The starting design is a 72-residue helical minibinder that lays its first two helices against HipB, an HTH-type transcriptional regulator and antitoxin from an unclassified Aminobacter. All structures and changes in binding described here are computed, not measured.

Target sequence: MKIKTTRDIGLLMKEARARKGLSQAALARMINSTQTWISWVENGKPTAEIGSVLLALTTLGVEMDFRLPPAPTSTADDGVDLPDDDDVPYKL

Starting design: SPDEAYEPFRDEALRLIKEGGSDEQLRNLASILDTQISLAKGISDEKERRANVMVLEDIRNLVENELARRAQ

In silico complex, binder last:
């Protein structure tokens, strides 16, 4: 299935949940969320925490594959090193 | 605690068992629990990993024991 929009994610979540026989409330409890949040995501809410969306889909057994397009075929010989944007510690 | 974190999964298992949920519903919940076990096995801290996996496996056994009971 190709996914491009939050509406596509919402449709996927709804179908996966229905196939598992789970209410919105039951799924919400399993991912430490609310039934209202599940309803919003399933209806294509454009802003939702990606960590919670991924947790919901994974809990439902959805396998997700992301594909990066192939890199451009030629690189100038002057090569530009990417800066190391690394590893700023953060607190959650 | 893992017992608190996984309480909703245990509650759903018990609900299906007590309220006569179908074999299909029990198998679907077992599939969800298997996913949770796979996730818990990725926890980096060994003590935390073992505690989480143990609780999830206990819940998984509730579901499996009920399916086995129905098959008799």
């Amino acid at each position: 299935m190709k996914i491009k929009t939050t509406r596509d994610i919402g449709l996927l979540m709804k179908e996966a949940r229905a196939r598992k026989g789970l209410s919105q409330a039951a799924l919400a409890r399993m991912i430490n969320s609310t039934q209202t949040w599940i309803s919003w995501v399933e209806n294509g809410k454009p802003t939702a925490e990606i960590g919670s969306v991924l947790l919901a889909l994974t809990t439902l057994g959805v396998e997700m594959d992301f594909r990066l397009p192939p890199a451009p075929t030629s690189t100038a010989d002057d090569g530009v090193d990417l800066p190391d944007d690394d590893d700023v510690p953060y607190k959650l | 605690s893992p017992d608190e974190a996984y309480e909703p999964f245990r509650d759903e298992a018990l609900r299906l068992i007590k309220e006569g949920g179908s074999d299909e519903q029990l198998r679907n919940l077992a599939s969800i629990l298997d996913t949770q076990i796979s996730l818990a096995k990725g926890i980096s801290d060994e003590k935390e990993r073992r505690a989480n996996v143990m609780v999830l496996e206990d819940i998984r056994n509730l579901v499996e024991n009920e399916l086995a009971r129905r098959a008799q």

On binder helix 1, P8, F9 and E12 gather around the target's M30. Along helix 2, N28, S31 and I32 meet the target's R19, K20 and L22, while T35, Q36 and L39 rest against its T58 and T59. This design is the current lead to begin with.

The first variant makes two replacements on helix 2, I32F and T35I. I32 sits against the target's K20 and L22, and T35 against its T58. The pair severely compromises predicted affinity. No reliable pose emerges, but the phenyl ring may be too bulky, or the threonine hydroxyl may be missed.

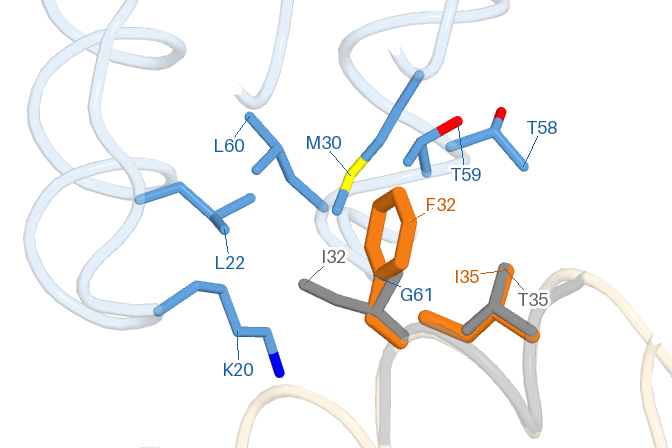
I32F and T35I overlaid on the lead's pose near target K20, L22 and T58, with old side chains gray, new ones orange and target residues blue. Dashes in these pictures mark polar contacts in a single prediction; a bond that most other predictions lack is treated as absent in the text.

Further along helix 2 come Q36L and L39Q. Q36 hydrogen-bonds to target T59, and L39 leans on target T58. The model says these replacements greatly weaken the interface, and it cannot place the binder with confidence. Swapping the polar and greasy side chains plausibly spoils both contacts.

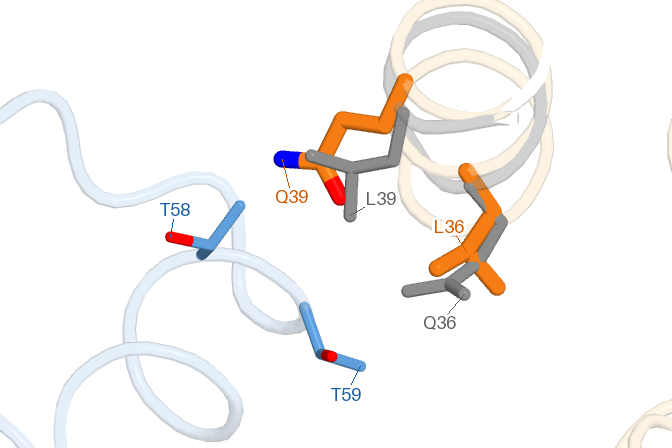
Q36L and L39Q laid onto the lead's pose beside target T58 and T59.

The next variant combines F9Y and Q36R. F9 contacts the target's M30 and T59, the same threonine that Q36 bonds to. If we introduce both, we see tighter predicted binding, and this becomes the current lead. Y9 and R36 each hydrogen-bond to the backbone of M30, with Y9 also resting on that methionine and R36 on T59. The binder's D11 gains a salt bridge to target R29 as well. Arginine's reach probably helps it find a backbone carbonyl near the end of the target helix, though neither replacement can be credited alone.

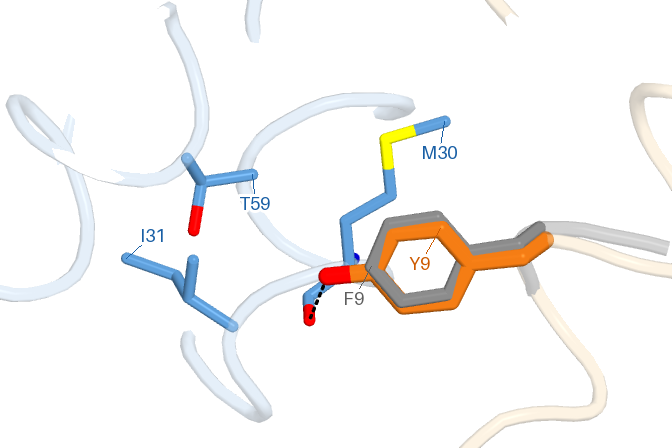
F9Y with target M30, I31 and T59.

L29Y and I32D both fall on helix 2, where L29 only grazes target M30 and I32 covers target K20 and L22. Carrying them, the binder is predicted to be badly impaired relative to the current lead. Its placement is uncertain. Aspartate might seem a partner for lysine, but burying a charge beside leucine is likely costly, and the tyrosine may not fit.

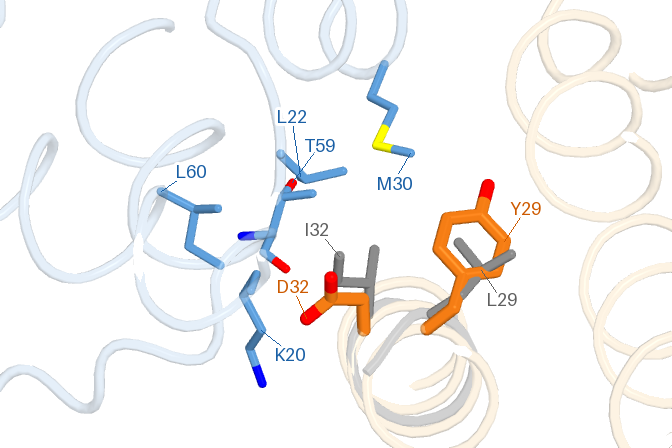
L29Y and I32D superposed on the lead's pose near target K20, L22 and M30.

Y9L and R36Y replace the two binder residues that hydrogen-bond to the backbone of target M30. When binding is computed, the result is a large loss, with no dependable pose. Leucine cannot make that bond, and a rigid tyrosine probably cannot follow the path arginine takes.

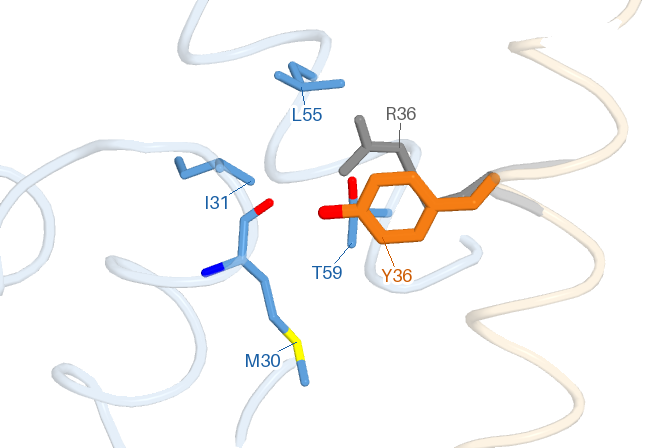
R36Y laid onto the lead's pose among target M30, I31, L55 and T59.

Another variant pairs Y9V with N28Y. Y9 lies on target M30 and bonds to its backbone, while N28 rests against target K20. The modelled effect is sharply reduced target engagement, and the binder finds no convincing seat. Valine may be too short to cover the methionine, and a ring at position 28 may crowd the lysine.

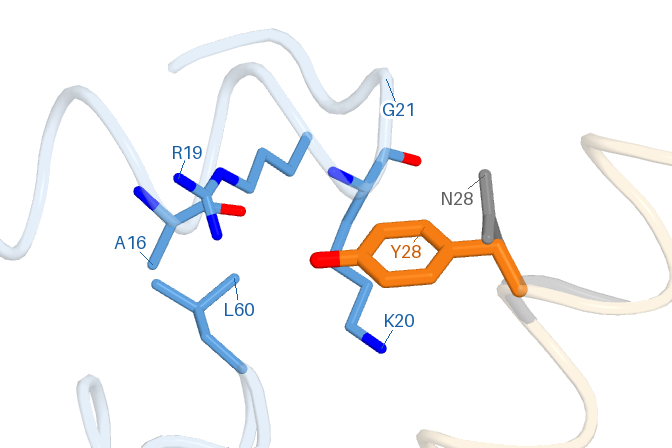
N28Y overlaid on the lead's pose near target R19, K20 and G21.

Y9F and R50E come next. The first strips off the hydroxyl that can bond to the backbone of target M30, and the second reverses a charge on helix 3, where R50 has no lasting contact with the target. Together they boost predicted affinity, and both are carried forward in the current lead. F9 still lies on M30, E50 makes no stable contact, and binder L39 gives up its packing against target T58. The tyrosine's hydrogen bond seems dispensable, but the contacts do not explain the gain. An effect on overall charge or on the binder's fold is possible.

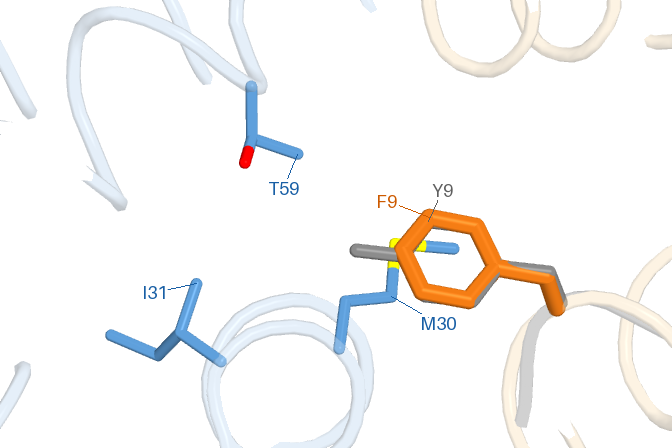
Y9F beside target M30, I31 and T59.

With L29Y and T35H, the residues replaced are a leucine that brushes target M30 and a threonine set against target T58. The model says the interface is much weaker, and offers no trustworthy pose. Both replacements bring in rings, which may keep helix 2 from lying close to the target.

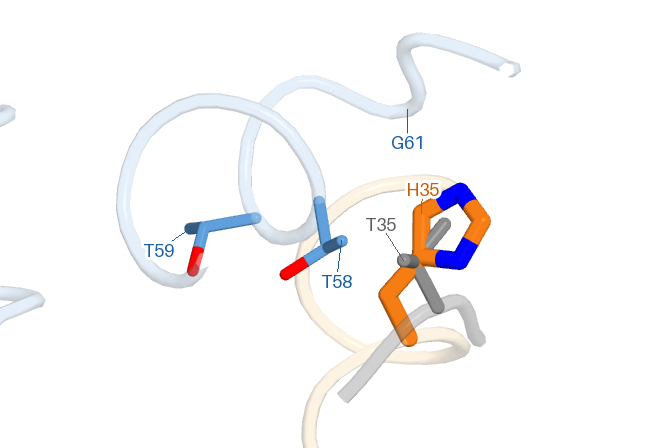
T35H with target T58, T59 and G61.

Now take R36S and L39F. In the current lead, R36 lies along target T59 and hydrogen-bonds both to it and to the M30 backbone, while L39 just reaches target L55. With these introduced, we should expect far looser binding. The pose is unresolved, but serine is presumably too short to bridge arginine's partners, and phenylalanine may add unwelcome bulk.

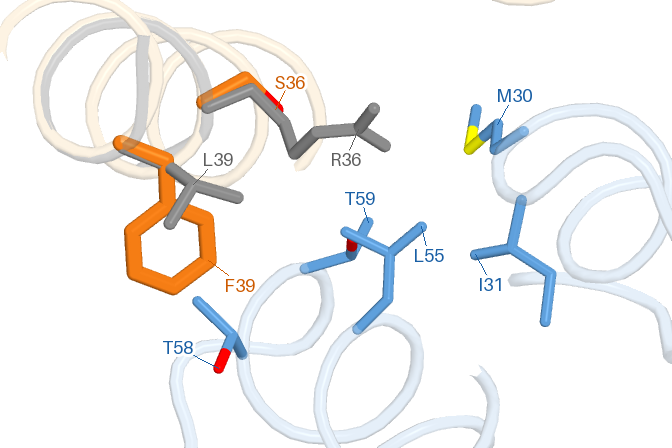
R36S and L39F superposed on the lead's pose near target M30, L55 and T59.

On helix 1, P8L and E12G replace a proline that contacts target R29 and a glutamate that flanks target M30. Carrying both, the binder is predicted to bind much more poorly than the current lead, with no well-defined position. Glycine removes a packing surface and tends to loosen helices, while leucine may not reproduce proline's compact fit.

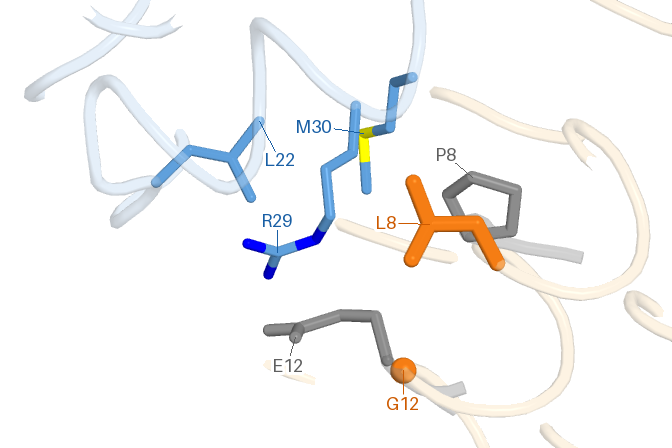
P8L and E12G laid onto the lead's pose beside target L22, R29 and M30.

E12I and L39M alter that same neighbor of target M30, along with the leucine that skims target L55. Computed binding shows a heavy loss, and the docking is uncertain. Although methionine is hydrophobic, a branched isoleucine may fit beside it less well than glutamate, which can pack with its stem and leave its charge in water. The share due to L39M is unknown.

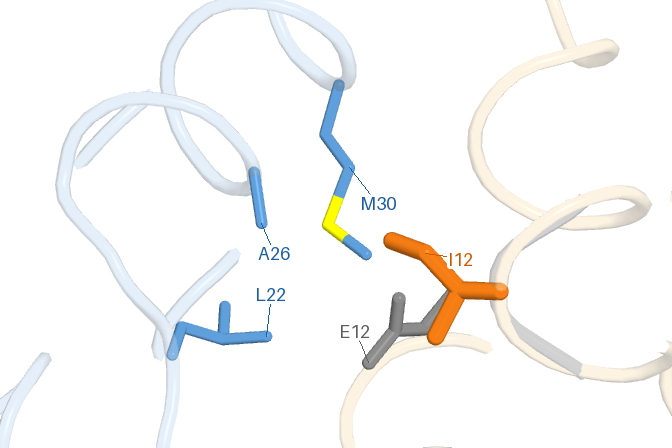
E12I overlaid on the lead's pose near target L22, A26 and M30.

F9W and I32V enlarge the ring on target M30 and trim the side chain on target K20 and L22. Their predicted effect on target engagement is a steep drop, without a credible pose. Both keep the general chemistry, which suggests that exact size and shape matter at one or both sites.

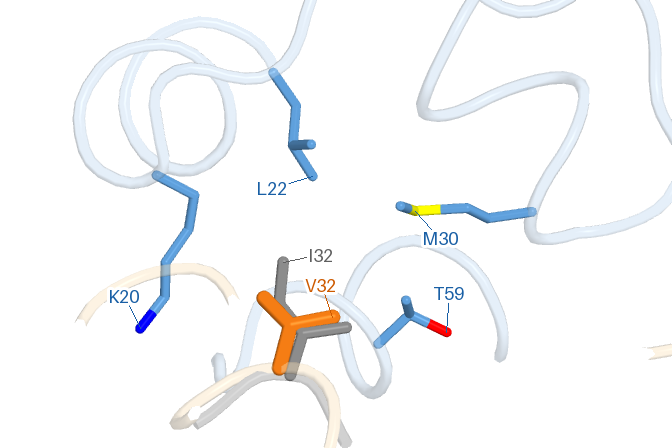
I32V among target K20, L22, M30 and T59.

E12D and I32G shorten the glutamate beside target M30 and remove the side chain covering target K20 and L22. The pair strongly compromises predicted affinity. The binder shifts, leaving D12 with no consistent contact and G32 only just reaching target M30 and T59. Binder F9 now meets target R29, N28 hydrogen-bonds to K20, and S31 trades its bond to K20 for one to the T59 backbone. Binder P8 and T35 come away from target R29 and T58. The original side chains probably help hold the helices in register, and the new contacts do not appear to compensate.

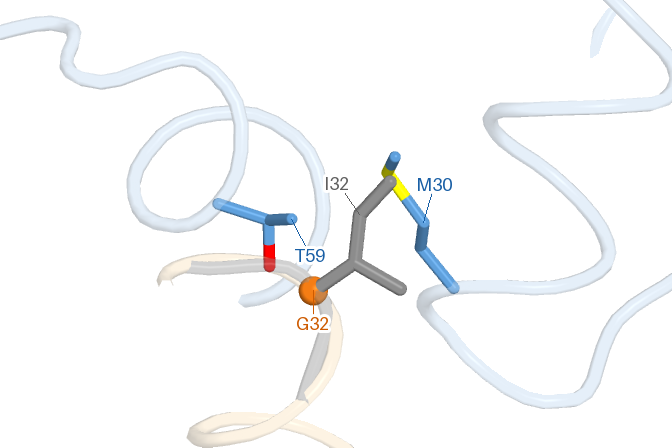
I32G near target M30 and T59, with the earlier binder laid onto the new pose.

P8L and N28F change one residue on each interface helix, the proline against target R29 and the asparagine against target K20. The model says they weaken the interface drastically, leaving the binder's position in doubt. Larger hydrophobic groups may be poorly accommodated beside these charged target residues.

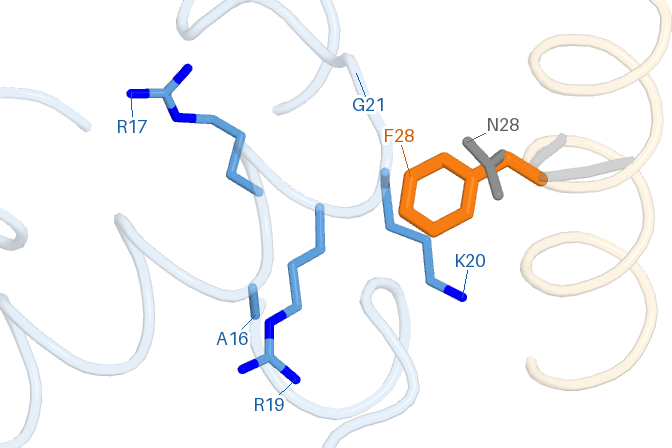
N28F superposed on the lead's pose near target R19, K20 and G21.

In I32T with R36Y, the residues replaced are the isoleucine over target K20 and L22 and the arginine spanning target M30 and T59. If we introduce both, we see much looser predicted binding and no settled pose. Threonine keeps the branching but offers less hydrophobic surface, and tyrosine is unlikely to reproduce arginine's hydrogen bonds.

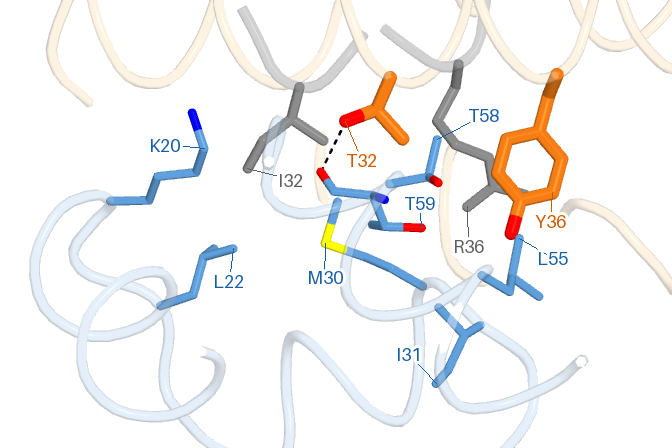
I32T and R36Y with target K20, L22, M30 and T59.

R36E and L39F reverse the charge of the residue bonded to target M30 and T59 and enlarge the one at the fringe of target L55. The result for computed binding is a major loss relative to the current lead, with no reliable arrangement of the complex. A charged glutamate cannot donate a hydrogen bond to a backbone carbonyl, which is a likely cause, although the phenylalanine could contribute.

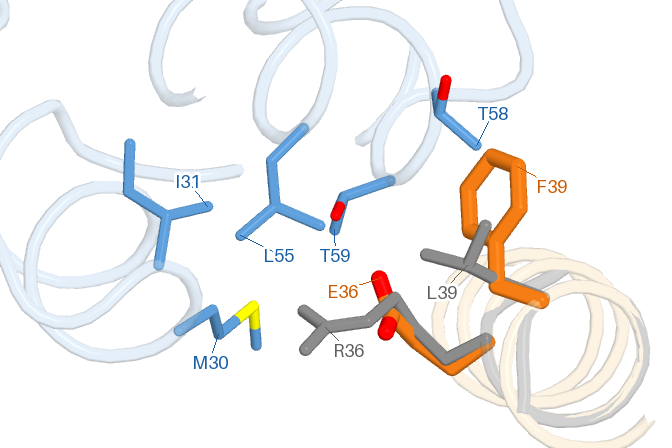
R36E and L39F overlaid on the lead's pose beside target M30, L55 and T59.

The best design overall carries Q36R and R50E, with position 9 back at its original phenylalanine. It is predicted to bind far better than the starting design, and its interface is modelled with confidence.

Final design: SPDEAYEPFRDEALRLIKEGGSDEQLRNLASILDTRISLAKGISDEKEREANVMVLEDIRNLVENELARRAQ

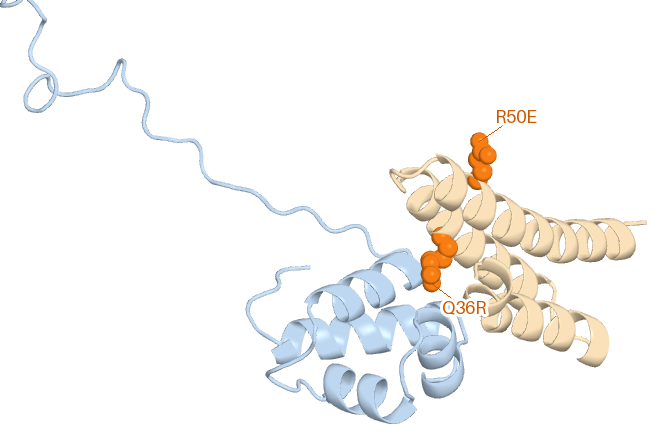
The whole final complex, with the target pale blue, the binder pale orange and the side chains from Q36R and R50E as orange spheres.

What the predictions favor against HipB is a close fit around its M30, its K20 and L22, and its T58 and T59. At binder position 36 they favor a long, flexible hydrogen-bond donor, with arginine reaching both T59 and the M30 backbone. Position 9 suits a single aromatic ring on M30, with no need for a hydroxyl, flanked by a compact P8 and a flexible E12. Position 32 suits isoleucine, whose hydrophobic surface can meet L22 and the stem of K20. Small polar residues complete the face, with the binder's N28 and S31 at target K20 and its T35 at target T58. E50 belongs to the best design but has no evident role at the interface.

Because replacements always come in pairs, the warnings about individual positions are inferences. The predictions argue against adding rings at binder positions 28, 29, 35 and 39, changing the size or polarity of I32, replacing P8 or E12, using an aliphatic residue or tryptophan at position 9, and putting a short, acidic, aromatic or purely hydrophobic side chain at position 36.